# Side chains for an acidic, aromatic site: a nanobody against Hafnia MafI

The site on this MafI family immunity protein from Hafnia mixes two kinds of chemistry. Carboxylates, including those of E9, E30, E33, E39 and D45, lie among the aromatic rings of Y5, F34, Y37 and Y40, on helices and the short loop formed by G38 and E39. A binder has to cover the rings without leaving buried acids short of partners.

The target sequence is: MNIKYQEIENHLSSLLKALEQIFSSSEIAEVHEFIDYGEYGCALDTVMDIITDENKIINNYVLTKIINIYIIMDLDFDIARNKLSKYIIE

The starting binder, a 124-residue nanobody, is: QVQLQESGGGLVQAGESLRLSCAASGGTSSLYSMGWFRQAPGKEREFVASIAVDRPEGYAMDFVKGRFTISRDNSKNTLYLQMNSLKPEDTAVYYCAAATGFGGGRRPDSYDYWGQGTQVTVSS

All the complexes described here are models, and every binding outcome is predicted from them rather than measured. Residues are numbered sequentially along each chain, without an antibody numbering scheme. Each variant edits the binder and is compared with the parent, the best design up to that point.

## 1. D54→E

Binder D54, in CDR2, only grazes the target's Y5. D54→E probably makes no difference to binding.

The glutamate reaches one methylene farther with the same charge, yet its contact with Y5 is just as marginal. Neither acid seems to contribute much, and the parent keeps D54.

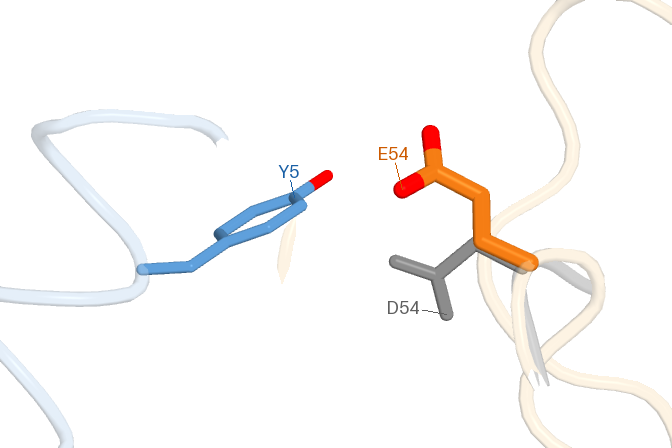
D54→E beside target Y5, with the old side chain in gray, the new one in orange and the target's residues in blue. Dashes in these pictures mark polar contacts in a single prediction; the text follows the consensus of the predictions, so the two can differ.

## 2. Y32→L

In CDR1, Y32 rests against the target's Y5 and Y40 and hydrogen-bonds to the backbone of G38. Owing to Y32→L, the complex is predicted to weaken.

Leucine keeps only a faint contact with Y5. It is shorter and has no polar group to offer G38, so the position probably needs more than hydrophobicity. The edit is dropped.

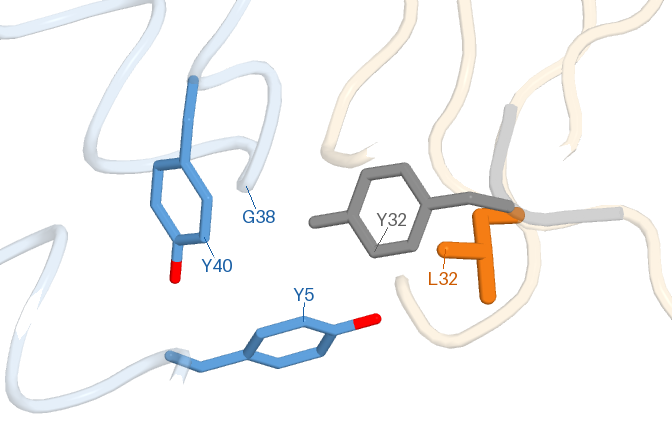
Y32→L with target Y5, G38 and Y40.

## 3. E57→R

CDR2 residue E57 lies against the target's Y37, and arginine reverses its charge. The modelled grip of the E57→R variant on the target loosens.

Arginine still lies on Y37 but finds no acidic partner. Elsewhere, binder Y32 gains a hydrogen bond to the backbone of target Y40, while binder R107 loses its salt bridge to target D45. That loss may contribute, though the local contacts do not explain the result. E57 stays.

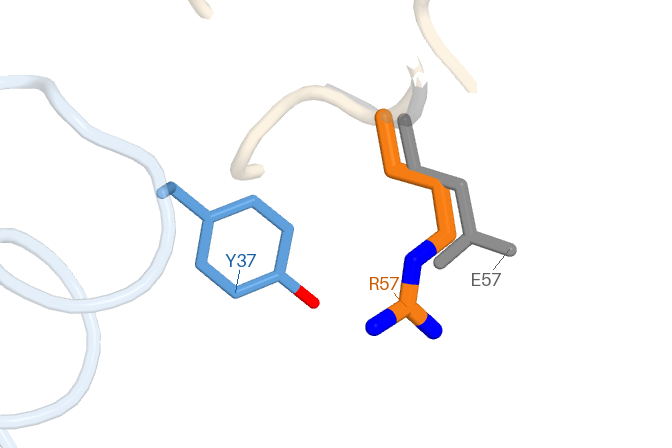
E57→R next to target Y37.

## 4. R55→I

R55, in CDR2, forms a salt bridge with the target's E9, lies across Y37 and G38, and hydrogen-bonds to Y40. In the R55→I variant, predicted recognition of the target is far poorer.

The model yields no reliable placement of this binder, so there are no new contacts to read. A short, branched hydrocarbon can supply neither the salt bridge nor the hydrogen bond, which plausibly accounts for the loss. The parent retains R55.

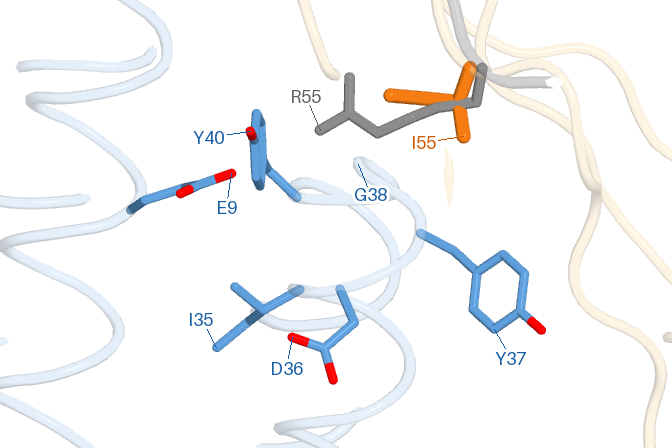
R55→I among target E9, I35, D36, Y37, G38 and Y40.

## 5. S110→H

S110, in CDR3, just brushes the target's D45. If this binder is edited by S110→H, it is expected to bind the target less strongly.

Histidine makes a hydrogen bond to D45, and binder Y32 adds one to the backbone of target Y40. These gains leave the setback unexplained. Binder R106 and R107 already engage D45, so another partner may add little, and the edit is not kept.

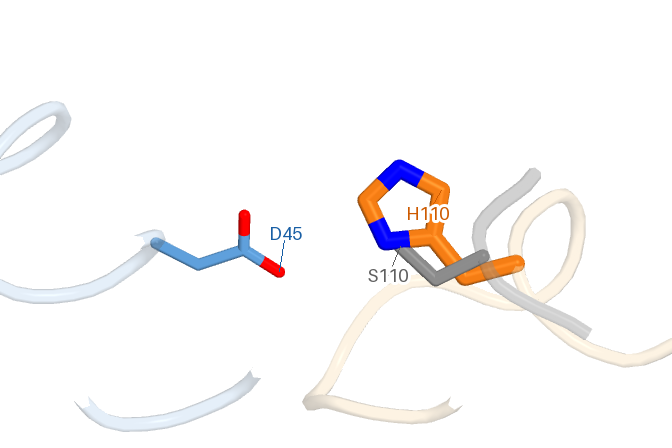
S110→H near target D45.

## 6. S33→T

The hydroxyl of CDR1 residue S33 hydrogen-bonds to the target's E39. For the S33→T variant, the computed result is a loss of binding relative to the parent.

Threonine keeps a hydroxyl, but the complex cannot be modelled with confidence. Binder residues 50 to 52 also converge on E39, and the extra methyl group may crowd this arrangement or turn the hydroxyl away. S33 remains.

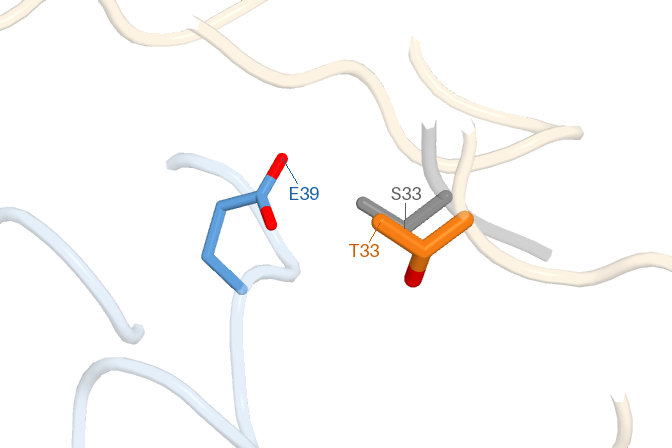
S33→T at target E39.

## 7. G104→L

G104, in CDR3, makes glancing contact with the target's G41 and C42. G104→L probably impairs binding.

Leucine settles against target L44, D45 and Y70. Binder Y32 gains a hydrogen bond to the backbone of target Y40, and binder F102 also meets that residue. However, three binder contacts go: F47 with target F34, F102 with target K4, and the R106 backbone hydrogen bond to target D45. Making room for leucine appears to cost more than its packing returns, so glycine stays.

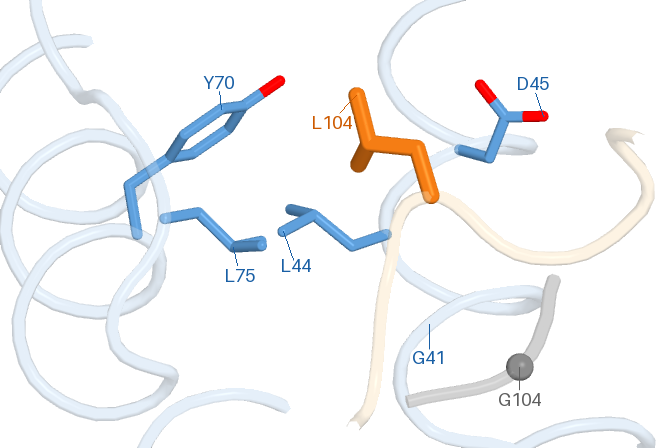
G104→L with target G41, L44, D45, Y70 and L75, the old binder laid onto the new pose.

## 8. R55→S

Serine puts a small hydroxyl in place of the binder arginine that reaches target E9, Y37, G38 and Y40. Owing to R55→S, the complex is expected to weaken sharply.

As with isoleucine, no trustworthy binding mode emerges. Polarity alone does not rescue the position, presumably because serine lacks both the length and the charge to pair with E9. The edit is discarded.

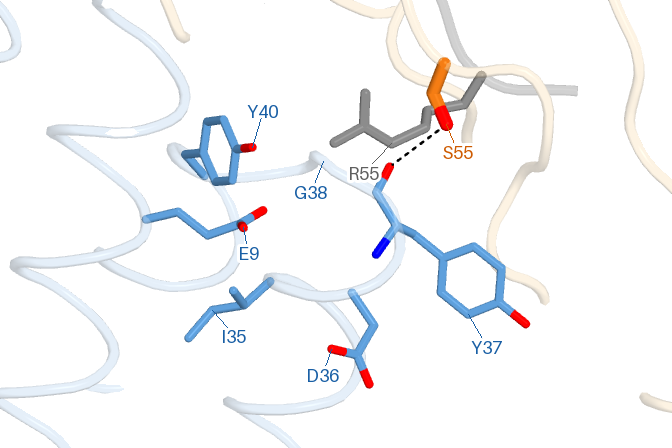
R55→S among target E9, I35, D36, Y37, G38 and Y40.

## 9. G58→K

CDR2 residue G58 makes only slight contact with the target's Y37. The predicted grip of the G58→K variant on the target loosens.

Lysine lies along Y37 and hydrogen-bonds to the backbone of target D36. Meanwhile, binder Y59 comes away from target E33 and F34, and binder F47 also loses F34. The added side chain seems to disturb neighboring aromatic packing that is worth more than the new contacts. The parent keeps G58.

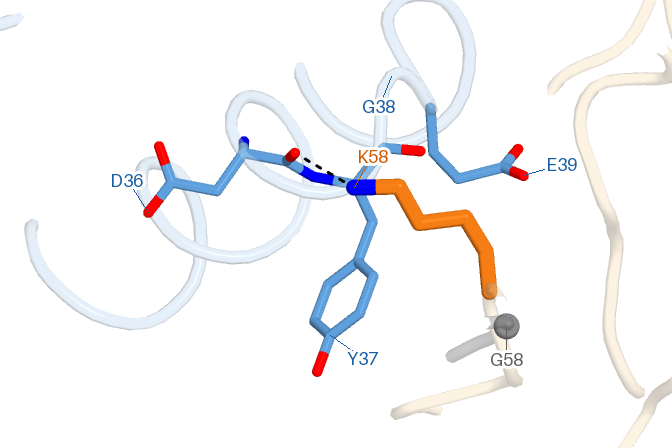
G58→K beside target D36, Y37, G38 and E39.

## 10. S33→E

This edit puts a carboxylate where binder S33 hydrogen-bonds to the target's E39. In the S33→E variant, recognition of the target is computed to be much poorer.

The binder's position on the target becomes uncertain. The likely cause is a larger, negative side chain facing another acid, with no donor left between them. Together with the threonine result, this suggests a need for a small hydrogen-bond donor, and serine is retained.

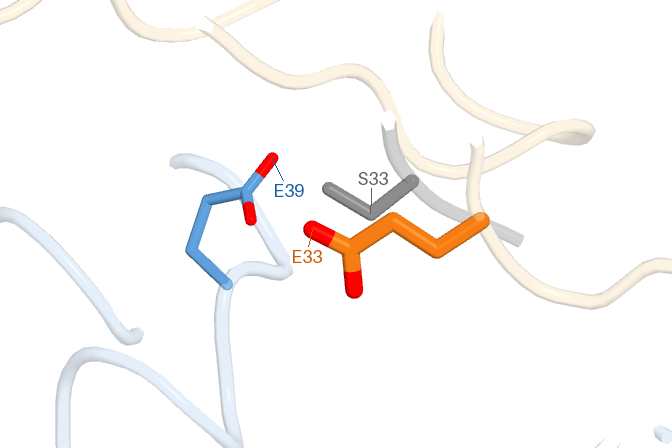
S33→E at target E39.

## 11. S50→K

S50, in CDR2, also hydrogen-bonds to the target's E39, and lysine brings a positive charge to that spot. If this binder is edited by S50→K, it is predicted to bind the target far less strongly.

No dependable model of the complex results. Although the charge complements E39, lysine is probably too long for a place where serine already reaches the acid and the backbone of binder I51 and A52 sits close by. S50 stays.

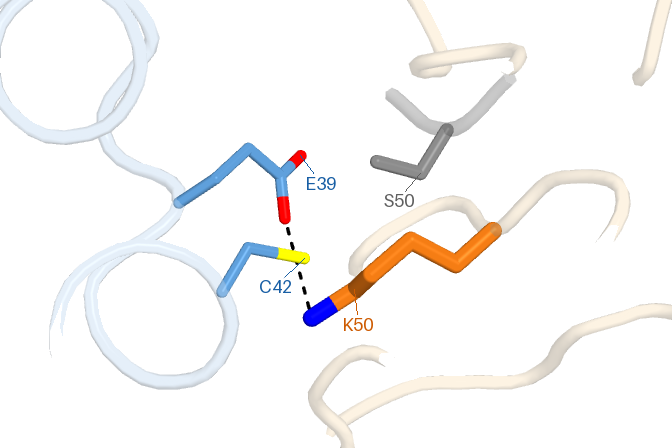
S50→K with target E39 and C42.

## 12. Y32→R

Arginine replaces the binder tyrosine that contacts target Y5 and Y40 and hydrogen-bonds to the G38 backbone. For the Y32→R variant, the predicted result is a gain in binding over the parent.

Arginine gives up Y40 but keeps the Y5 packing and the G38 hydrogen bond, both of which leucine failed to hold. No salt bridge appears, so the contacts do not fully explain the gain. A flexible donor with a positive charge may simply suit this acidic surface. This variant becomes the parent.

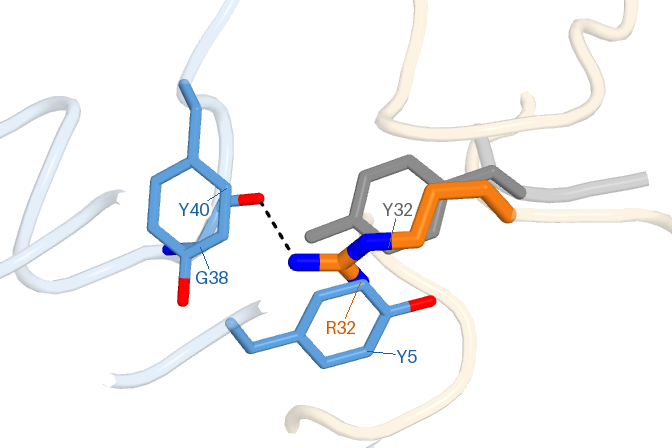
Y32→R with target Y5, G38 and Y40.

## 13. G58→Q

In the new parent, glutamine replaces the CDR2 glycine that skims target Y37. G58→Q probably impairs binding severely.

Glutamine makes only a faint contact with target E39, and the binder shifts on the target. Binder D54 and R55 come to rest on target Y5, with D54 hydrogen-bonding to it. Binder R32 loses both Y5 and G38, and binder S50 loses its bond to E39. As with lysine, a side chain here seems to dislodge established contacts, so G58 is kept.

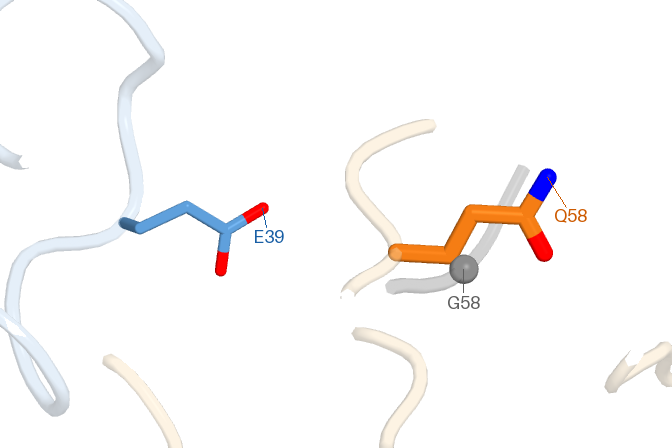
G58→Q near target E39, the old binder laid onto the new pose.

## 14. R106→Q

R106, in CDR3, forms a salt bridge with the target's E30 and lies against F34, C42 and D45. It also hydrogen-bonds to T46 and, through its backbone, to D45. Owing to R106→Q, the modelled complex weakens.

Glutamine preserves both hydrogen bonds and the C42 contact, and binder G104 gains a backbone-to-backbone bond with C42. The salt bridge and the packing against F34 and D45 disappear. A shorter, neutral side chain probably covers this acid-flanked patch less well, and the edit is dropped.

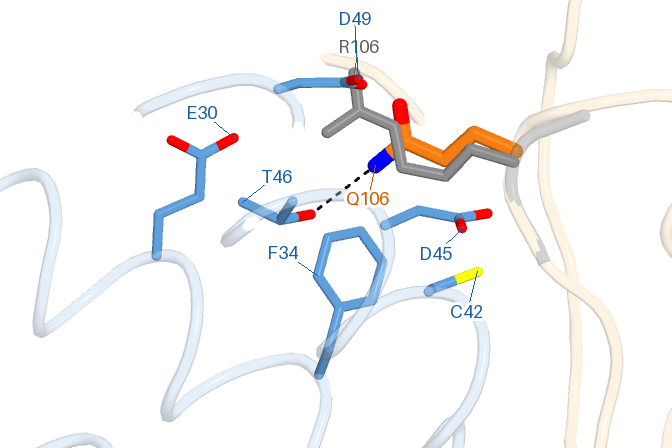
R106→Q among target E30, F34, C42, D45, T46 and D49.

## 15. R55→Q

In the current parent, R55 keeps its contacts with target E9, Y37, G38 and Y40 and also hydrogen-bonds to the D36 backbone. The grip of the R55→Q variant on the target is predicted to loosen greatly.

Glutamine holds only the Y37 contact. Binder R32 gains a hydrogen bond to target Y5, but binder A52 and E57 lose their packing against target G38 and Y37, respectively. Like isoleucine and serine, glutamine lacks the reach and charge that appear to let arginine tie these target residues together. R55 remains.

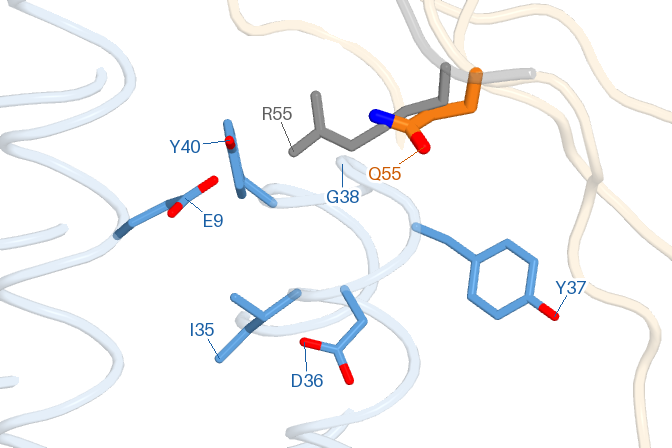
R55→Q among target E9, I35, D36, Y37, G38 and Y40.

## 16. E57→K

Lysine reverses the charge of binder E57, which leans on the target's Y37. In the E57→K variant, predicted recognition of the target is intact.

Lysine leans on Y37 in turn, and no other contact changes. The earlier loss with arginine is therefore hard to blame on positive charge alone, although that variant had a different parent. With no gain, E57 is retained.

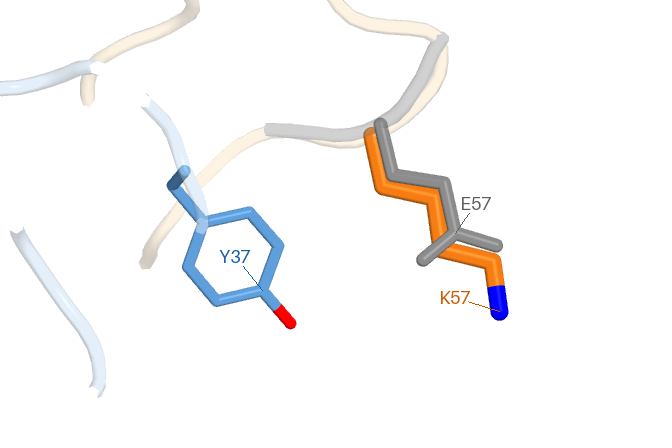
E57→K next to target Y37.

## 17. R106→K

Lysine replaces the binder arginine that bridges to target E30 and contacts F34, C42, D45 and T46. If this binder is edited by R106→K, it is expected to bind the target more strongly.

Lysine keeps the F34 and C42 packing and the hydrogen bonds to D45 and T46. It gives up the E30 salt bridge and the D45 packing, so neither appears essential. Unlike glutamine, it retains a positive charge and reaches F34, which may be what matters, though the contacts do not show why it surpasses arginine. The edit is carried into the parent.

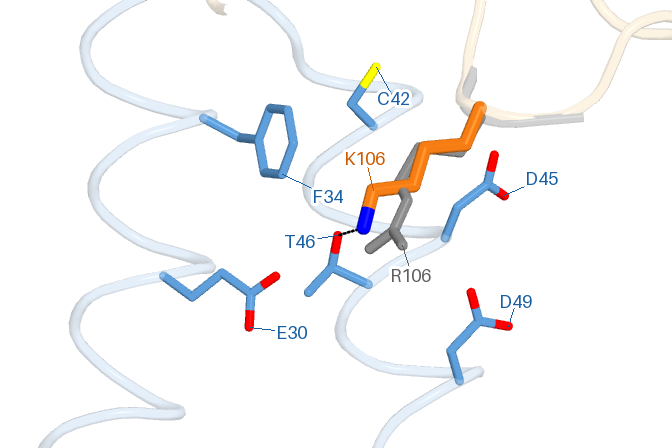
R106→K among target E30, F34, C42, D45, T46 and D49.

## 18. R32→W

Binder R32 lies against the target's Y5 and hydrogen-bonds to the G38 backbone. For the R32→W variant, the computed result is a large loss of binding relative to the parent.

Tryptophan keeps both interactions and restores the contact with target Y40, while binder R107 regains a salt bridge to target D45. The contacts do not account for the outcome, since tyrosine touched the same residues. The bulk and rigidity of the indole, along with the lost charge, may be responsible. R32 stays.

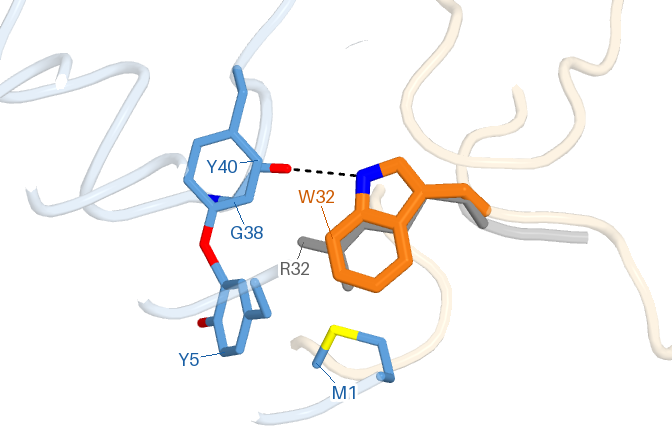
R32→W with target M1, Y5, G38 and Y40.

## The resulting design

The best design overall is Y32→R/R106→K. It is predicted to bind far better than the starting nanobody, and its modelled interface is of moderate confidence.

Its sequence is: QVQLQESGGGLVQAGESLRLSCAASGGTSSLRSMGWFRQAPGKEREFVASIAVDRPEGYAMDFVKGRFTISRDNSKNTLYLQMNSLKPEDTAVYYCAAATGFGGGKRPDSYDYWGQGTQVTVSS

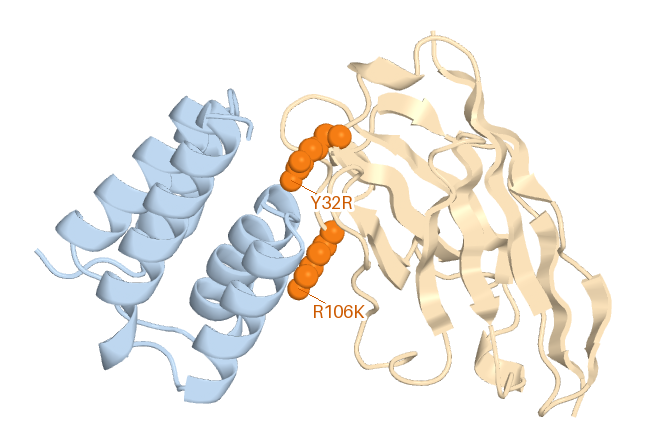
The whole final complex, with the target in pale blue, the binder in pale orange and the side chains that differ from the start as orange spheres.

## What this target wants from a binder

The predictions favor a close fit around the target's G38–E39 loop. Binder S50 and the backbone of I51 and A52 hydrogen-bond to E39. Serine is also preferred at binder position 33, although its bond to E39 is absent from the final model. Larger side chains at 33 or 50 are disfavored, even one of complementary charge.

Long, positive side chains are favored at three binder positions. R55 links target E9 to D36, Y37, G38 and Y40, and every replacement tried is predicted to cost heavily. R32 spans target Y5 and the G38 backbone, where leucine and tryptophan fare badly. K106 covers target F34 and C42 while bonding to D45 and T46.

The binder's aromatic residues, never edited here, complete the modelled interface. F102 meets target K4, Y5, I8, I72 and M73, Y59 meets E33, F34 and Y37, and F47 meets C42.

The predictions favor keeping glycine at binder positions 58 and 104, where the side chains tried displace existing contacts, and serine over histidine at 110. Glutamate at 54 and lysine at 57 appear tolerated, but arginine at 57 does not. Neither added positive charge nor added contacts reliably improve predicted binding: a side chain has to suit the space available and leave its neighbors in place.